Mutational analysis of a nanobody designed against a ferritin family protein

The target is a ferritin family protein from Burkholderiales, possibly a single domain of a longer chain. The site is a mostly helical surface bordered by a loop, with both hydrophobic and charged side chains. All structures and binding effects described here come from computational prediction, not from experiment.

Target sequence: MFQGFAARRQFRDLSEAEVLALAISSEEDDARIYASYAEQLRGPYPATAKMFDEMAGEEDGHRQLLIDRFKKRFGQVIPLIRREHVAGYYSRRPTWL

Starting nanobody sequence: QVQLQESGGGLVQPGGSLRLSCTASESISNIVYLGWYRQISGKERELVARIFIKIGFADYSDSVKGRFTITRDNTKNTVYLQMNSLKRGDTAVYYCNALSISPTSLEDIWGQGTQVTVSS

Co-folded model of the target and the binder:
């Protein structure tokens, strides 16, 4: 049985390093989501697409700041943990966007 | 810089309840996590509860699980700690804490602390 489906991590069980790694991957995921929204909207709604391009850039900047802090506090190896594999995560993507 | 303002501490009997609040001076959309630590006299500061703002995870120390609940009100930039079934061992200074993001820096932000005393 795959551990990711049946054995999601509990947030309370994450180490300090894992919490920061989760914050890093969450910024990466949001940057990708906003970039995808911008691509979908670029034709019909260019002003809205530009807004999402800017949000994607902002999230990528946040990601880099968190990476820098991780390396300063914990070292170069960042745990591979993502928010969808943590119990209680609930995605709220627009259905028509 | 984000500032945190706490309220709601006080004196309560064992078994009683209190509700702490913590309001951020800016939108909490730029906060990685926001929560509560406490310092029991003679001990190191310990996590009580926190919420990871972008994804809504709530995490609790084992000593308070089932008794304390952290919630948020995004429209007021506020988190609340509902403390039920209080025990003498919950007596501590409770600090609101945030990890805040600005375009150029990460900041560990702490409130001034509020005393919670459980005594009869």
């Amino acid at each position: 049985m795959f551990q990711g489906f049946a054995a999601r991590r509990q947030f309370r069980d994450l180490s300090e390093a894992e919490v920061l790694a989760l914050a890093i991957s969450s910024e990466e995921d949001d940057a990708r989501i906003y970039a995808s929204y911008a691509e979908q909207l670029r034709g019909p709604y260019p002003a809205t697409a530009k807004m999402f391009d800017e949000m994607a850039g902002e999230e990528d900047g946040h990601r880099q700041l968190l990476i820098d802090r991780f390396k300063k506090r914990f070292g170069q190896v960042i745990p591979l943990i993502r928010r969808e594999h943590v119990a209680g995560y609930y995605s709220r993507r627009p259905t028509w966007l | 810089q984000v500032q945190l303002q706490e309220s709601g501490g006080g004196l309560v009997q064992p078994g009683g309840s209190l509700r702490l609040s913590c309001t951020a001076s800016e939108s909490i959309s730029n906060i990685v996590y926001l929560g509560w630590y406490r310092q029991i006299s003679g001990k190191e500061r310990e996590l009580v509860a926190r919420i990871f703002i972008k994804i809504g995870f709530a995490d609790y120390s084992d000593s308070v699980k089932g008794r304390f609940t952290i919630t948020r009100d995004n429209t007021k930039n506020t988190v609340y700690l509902q403390m039920n079934s209080l025990k003498r061992g919950d007596t501590a200074v409770y600090y609101c804490n945030a990890l805040s993001i600005s375009p150029t820096s990460l900041e560990d932000i702490w409130g001034q602390g509020t005393q919670v005393t459980v005594s009869s």

Residues are numbered sequentially along each chain, without an antibody numbering scheme. Initially, the binder's CDR2 covers target F11, L22, A23 and the loop from V86 to Y89, and reaches an acidic cluster of E27, D30 and E59. Its CDR3 lies along target H62, L65, L66 and R69. Mutations are always in the binder, and each variant is built on and compared with the running best, at first the starting design.

(1) S105D adds a carboxylate in CDR3, where the serine only grazes target L65. Computationally, this binder performs comparably to the running best and is not retained. D105 forms a salt bridge with target R69, while binder D108 loses its own. One acid apparently substitutes for the other, and added contacts from binder F52 and the L106 backbone bring no clear benefit.

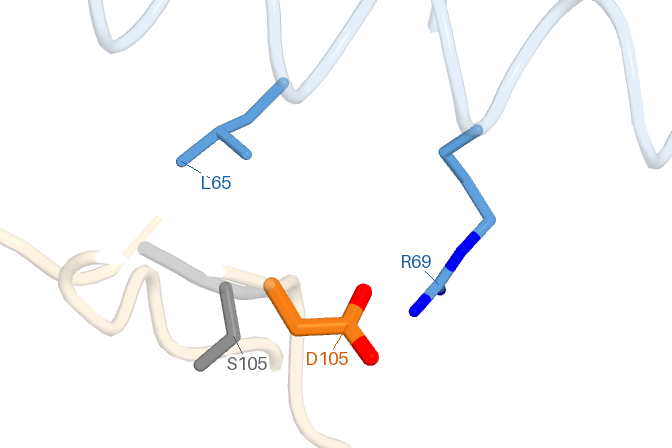
S105D beside target L65 and R69, with the old side chain in gray, the new one in orange and target residues in blue. Only one of the repeated predictions is pictured each time, with dashes for its possible hydrogen bonds; the text counts only contacts that most of the models share.

(2) D108W replaces the CDR3 aspartate that pairs with target R69. Under this mutation, predicted affinity goes down, and the complex cannot be modelled with confidence. A bulky, neutral indole cannot form the salt bridge, which plausibly accounts for the decline.

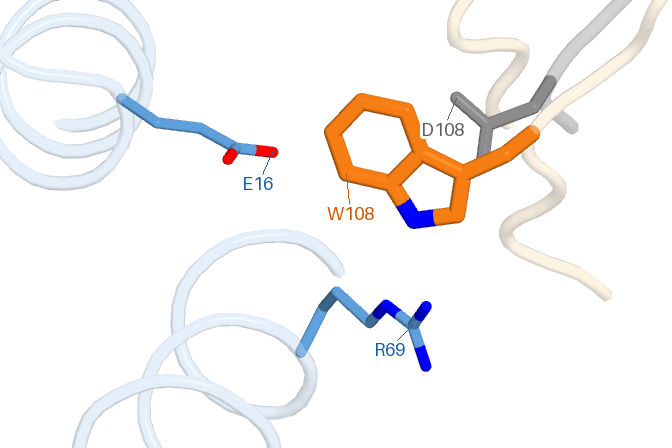
D108W with target E16 and R69.

(3) Y33V shrinks a CDR1 tyrosine that has no persistent target contact. The model suggests that Y33V leaves the binder binding less tightly, with no reliable placement. Direct contacts do not explain this, although the ring may support neighboring binder side chains.

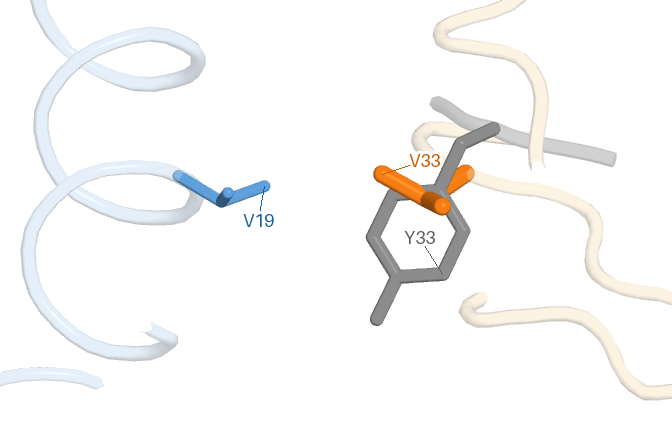
Y33V near target V19.

(4) L99V shortens a CDR3 leucine resting against target R69. This variant gives a predicted affinity loss and an uncertain binding geometry. Arginine has an aliphatic stem that can accept hydrophobic contact, and valine may be too short to reach it from here.

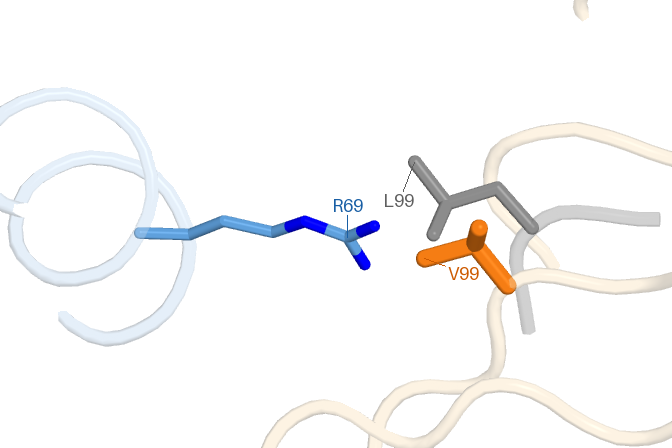
L99V with target R69.

(5) L106M alters the CDR3 leucine that sits against target L65, L66 and R69. The binder carrying it compares unfavorably with the running best in the computation, and its position is unresolved. Methionine is also hydrophobic, so its longer, flexible, unbranched shape is the likelier problem.

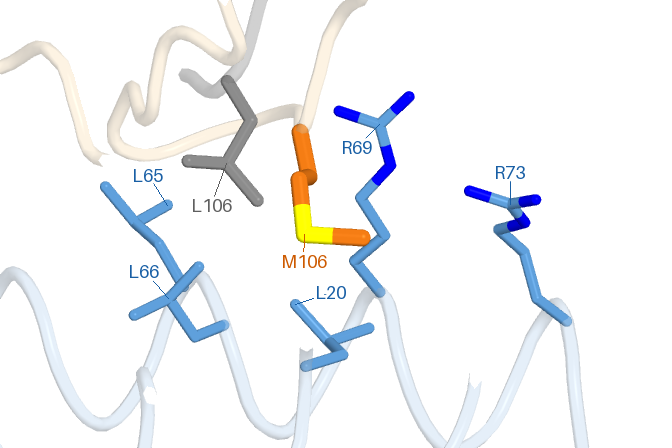
L106M superimposed on the earlier design's pose, with target L20, L65, L66, R69 and R73.

(6) I101G removes the CDR3 side chain that contacts target H62. Predicted affinity falls, and no dependable complex emerges. Glycine offers the histidine no side-chain surface and may also loosen the loop.

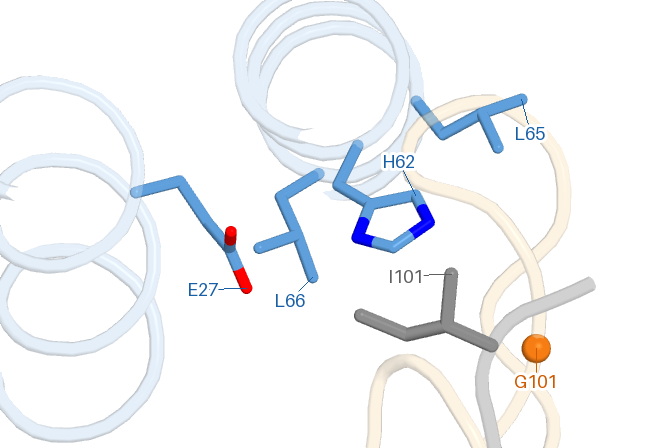
I101G overlaid on the earlier design's pose, with target E27, H62, L65 and L66.

(7) R50Y exchanges a CDR2 arginine that only brushes target V19. The modelled binder probably holds the target less tightly and has no well-defined pose. So marginal a contact explains little, but losing a positive charge near target E16 may matter.

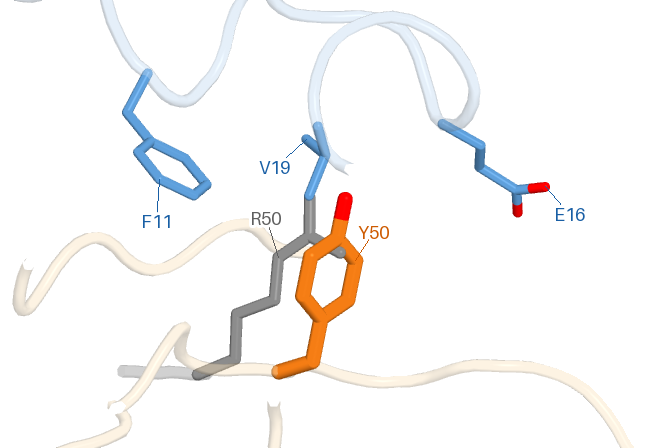
R50Y with target F11, E16 and V19.

(8) F52R+F57W changes both CDR2 phenylalanines. F52 contacts target F11 and A23, while F57 covers F11 and the loop residues V86, A87, G88 and Y89. The pair brings a predicted affinity loss and cannot be placed reliably. A charge on the hydrophobic patch, a larger ring against the loop, or both could be responsible.

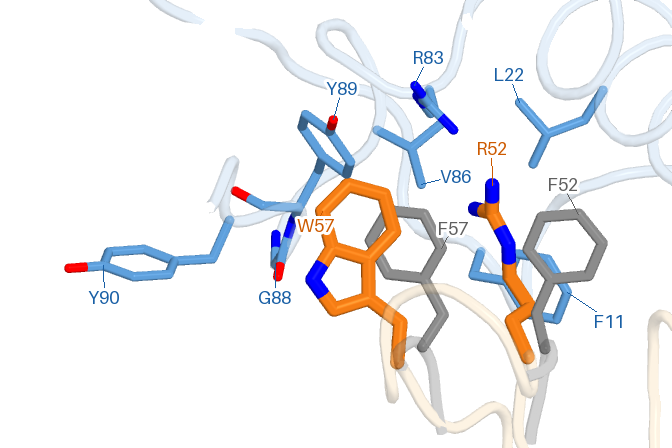
F52R+F57W laid onto the earlier design's pose, with target F11, L22, R83, V86, G88, Y89 and Y90.

(9) F57L+S102G puts leucine in place of that same loop-facing phenylalanine and removes a CDR3 serine that skims target H62 and L65. Computationally, this binder compares favorably with the running best and replaces it. L57 keeps only target F11 and G88, G102 remains marginal to L65, and binder D59 moves close to the like-charged target E16. The contacts do not account for the gain. A smaller hydrophobe may seat more easily, or glycine may relax CDR3, but neither mutation is tested alone.

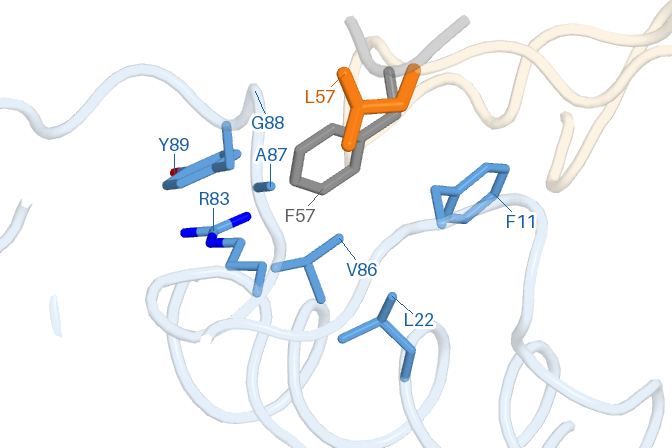
F57L with target F11, L22, R83, V86, A87, G88 and Y89.

(10) N30S+D59T alters a CDR1 asparagine that hydrogen-bonds to target H62 and a CDR2 aspartate that lies against target F11, near E16. Under these mutations, computed affinity drops and the binding mode becomes uncertain. Any relief of charge repulsion seems insufficient. The shorter serine might miss H62, or the branched threonine might fit poorly.

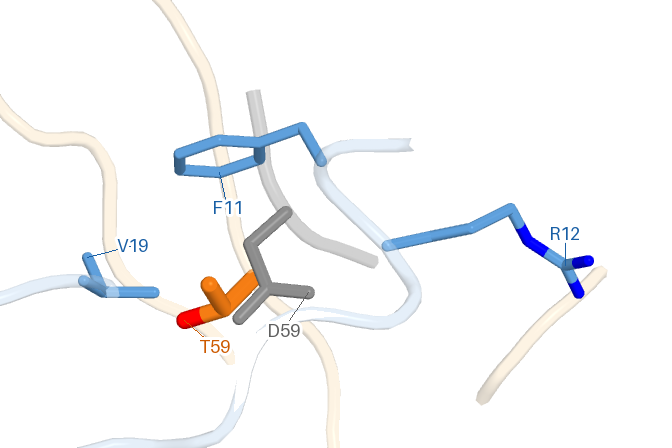
D59T with target F11, R12 and V19.

(11) N30F+L99V places an aromatic ring at the asparagine bonded to target H62 and shortens a leucine that now only grazes target R69. The binder is expected to bind far less tightly, and no credible pose is found. L99V was already unfavorable in the starting design. Bulk at position 30 may add to the penalty, although the backgrounds differ.

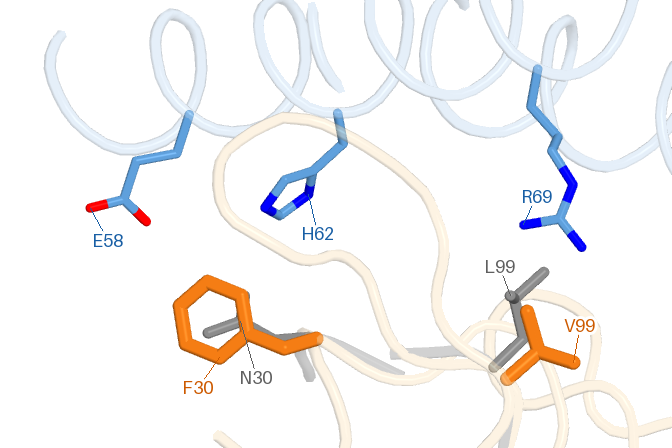
N30F+L99V with target E58, H62 and R69.

(12) P103W replaces a CDR3 proline with no lasting target contact. The result is a predicted affinity loss without a trustworthy pose. Contacts offer no explanation, but proline restricts the backbone and may help shape the loop.

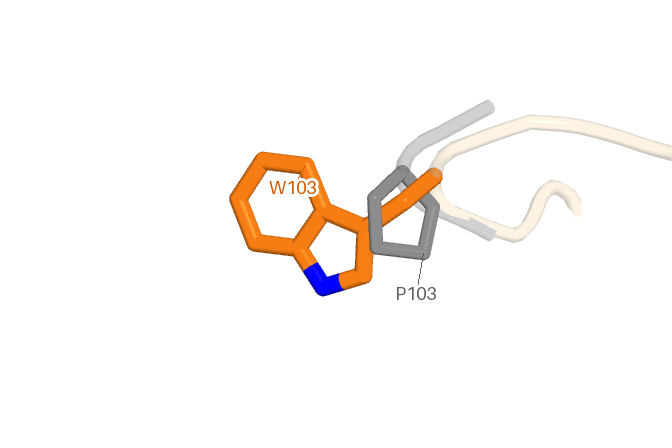
P103W, with no target residue close enough to be drawn.

(13) K54Y+A58F introduces aromatic residues into CDR2. K54 forms salt bridges with target E27, D30 and E59, whereas A58 has only a glancing contact with target F11. In the computation, this binder compares unfavorably with the running best and is not docked convincingly. Removing the countercharge to the acidic cluster is a likely cause, though A58F may contribute.

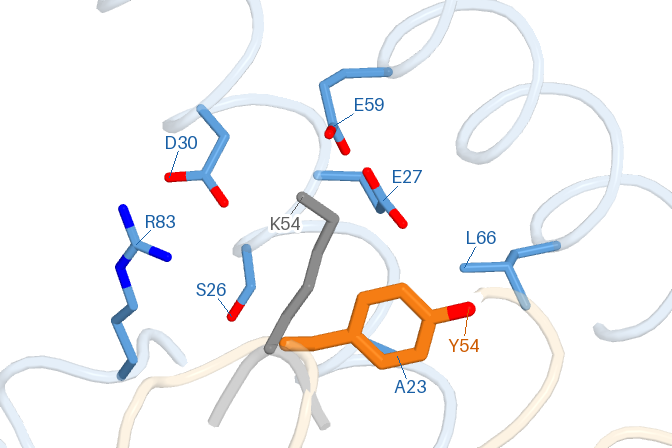
K54Y with target A23, S26, E27, D30, E59, L66 and R83.

(14) L106V trims the CDR3 leucine lying on target L65, L66 and R69. Predicted affinity goes up sharply, and the variant becomes the running best. V106 keeps those contacts and adds a backbone hydrogen bond to R69. Binder I101 now also reaches target L65 and L66, binder I55 meets target Y89, and binder D59 is no longer close to target E16. Given the result with methionine, a compact, branched side chain probably lets CDR3 settle more snugly against the helix.

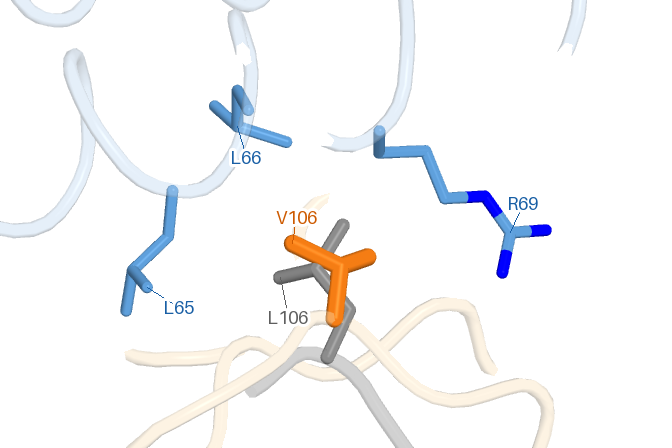
L106V with target L65, L66 and R69.

(15) Y33F+G56N removes the hydroxyl from a CDR1 tyrosine now just touching target V19 and adds a side chain at a CDR2 glycine with no steady target contact. The pair is predicted to tighten binding and is carried forward. F33 rests on V19, while N56 stays uninvolved. The gain comes despite losing the hydrogen bonds from binder N30 and V106 and the contact between binder I101 and target L65. A nonpolar ring may suit V19 while keeping the bulk that valine lacked, but a conformational contribution from N56 cannot be excluded.

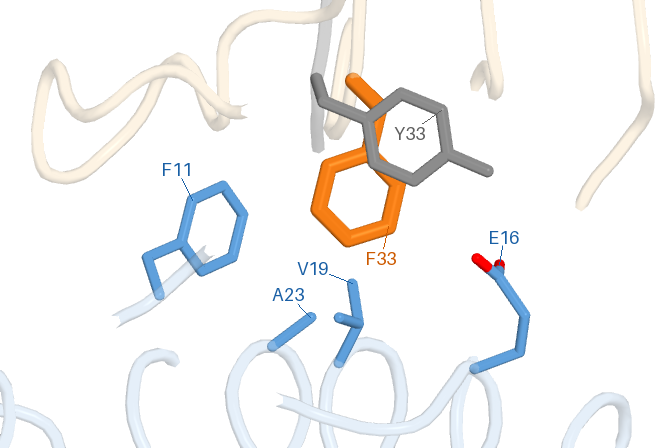
Y33F with target F11, E16, V19 and A23.

(16) I55L+D59S changes CDR2 residues that contact target R83 and Y89, and target F11 and R12, respectively. The variant shows predicted affinity parity, so the running best stands. Both new residues preserve those contacts, and L55 adds target L22. Binder K54 loses its close packing with target E27 but keeps its salt bridges. Either both mutations are tolerated or their effects cancel.

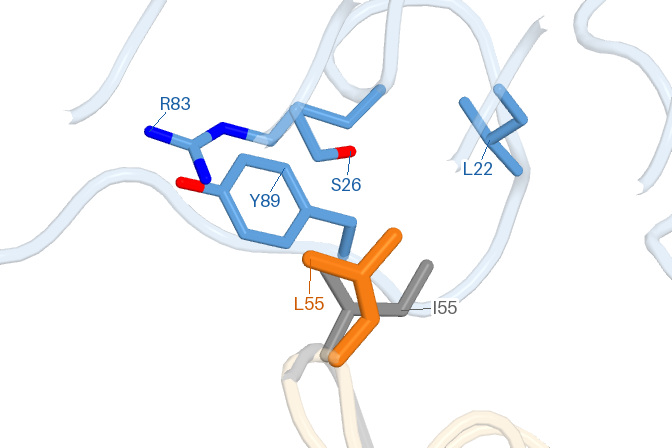
I55L with target L22, S26, R83 and Y89.

(17) N30S+L57N shortens a CDR1 asparagine now only marginally touching target H62 and makes polar the CDR2 leucine on target F11 and G88. Computationally, this binder fares far worse than the running best. S30 has no stable contact, while N57 stays on F11 and trades G88 for a hydrogen bond to the backbone of target A87. Binder L99 leaves target R69, and contacts gained by binder I55, I101 and V106 do not compensate. Burying an amide beside F11 may be costly, but N30S also appeared in an earlier unfavorable pair and could share the blame.

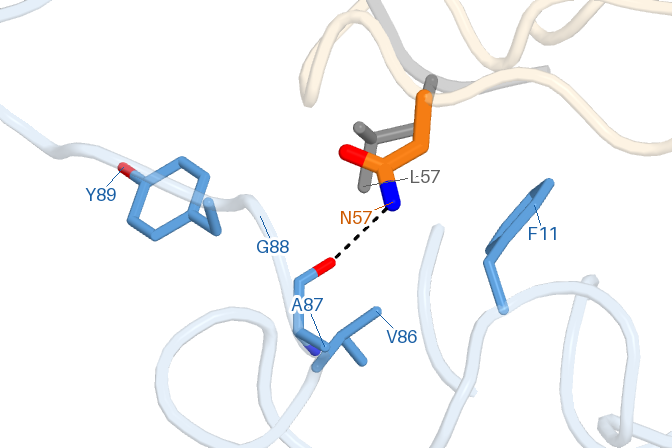
L57N with target F11, V86, A87, G88 and Y89.

(18) V32H+D108N enlarges a CDR1 valine at the fringe of target A23 and L66 and neutralizes the CDR3 aspartate paired with target R69. Under these mutations, modelled affinity goes down steeply. H32 hydrogen-bonds to target E27 and contacts H62, but N108 makes no sustained target contact. The lost salt bridge plausibly outweighs whatever the histidine adds.

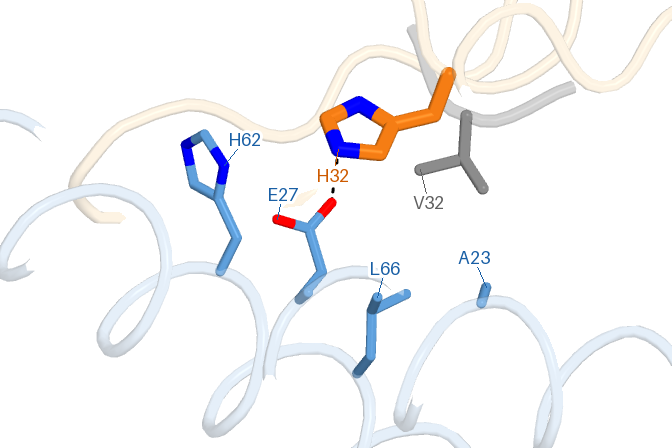
V32H with target A23, E27, H62 and L66.

(19) D108N alone converts the aspartate bridging to target R69 into an amide of nearly the same size. The binder is predicted to bind much less tightly, with no settled pose. This mutation therefore suffices for a large loss without V32H. Together with D108W, it points to negative charge as the important property here.

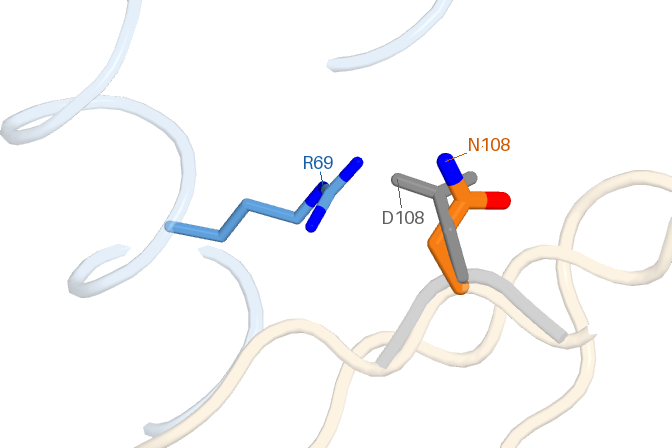
D108N superimposed on the earlier design's pose, with target R69.

The best design overall is variant 15, which carries Y33F+G56N+F57L+S102G+L106V relative to the start. Its predicted binding is far better than that of the starting design, and its interface is modelled with confidence.

Final nanobody sequence: QVQLQESGGGLVQPGGSLRLSCTASESISNIVFLGWYRQISGKERELVARIFIKINLADYSDSVKGRFTITRDNTKNTVYLQMNSLKRGDTAVYYCNALSIGPTSVEDIWGQGTQVTVSS

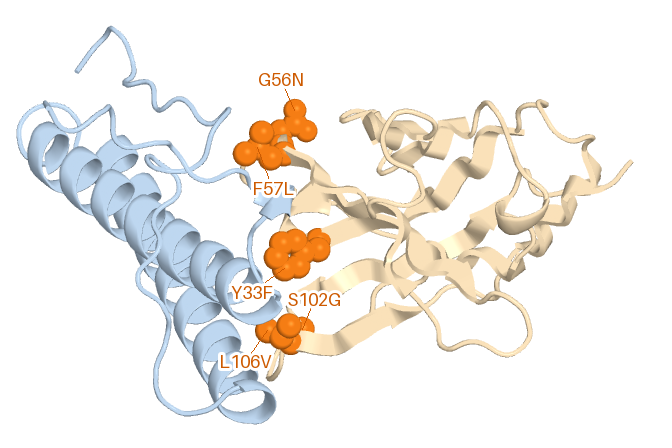
The final complex, with the target in pale blue, the binder in pale orange and side chains that differ from the start as orange spheres.

The predictions favor a binder that covers this target's hydrophobic patches with well-fitted side chains and complements the charges beside them. In CDR3, they favor compact V106 on target L65, L66 and R69, hydrophobic I101 on target H62, and L99 along R69. An acid should pair with R69, and D108 provides it in the final design. On the CDR1 and CDR2 side, the favored arrangement has F33 on target V19, F52 on target F11, L22 and A23, L57 on target F11 and G88, and an aliphatic residue at position 55 against target R83 and Y89. Binder K54 meets target E27, D30 and E59, and binder R50 pairs with target E16. Support for positions 52, 54, 55 and 57 rests on contacts and paired mutations, so it is less direct.

The predictions disfavor leaving target R69 without an acidic partner, placing methionine at binder position 106, cutting back the side chains at 33, 99 or 101, and replacing R50 or P103 with an aromatic residue. More tentatively, they disfavor polar or charged replacements at 52 and 57 and removal of the charge at 54. Additional hydrogen bonds or contacts do not by themselves ensure better predicted binding.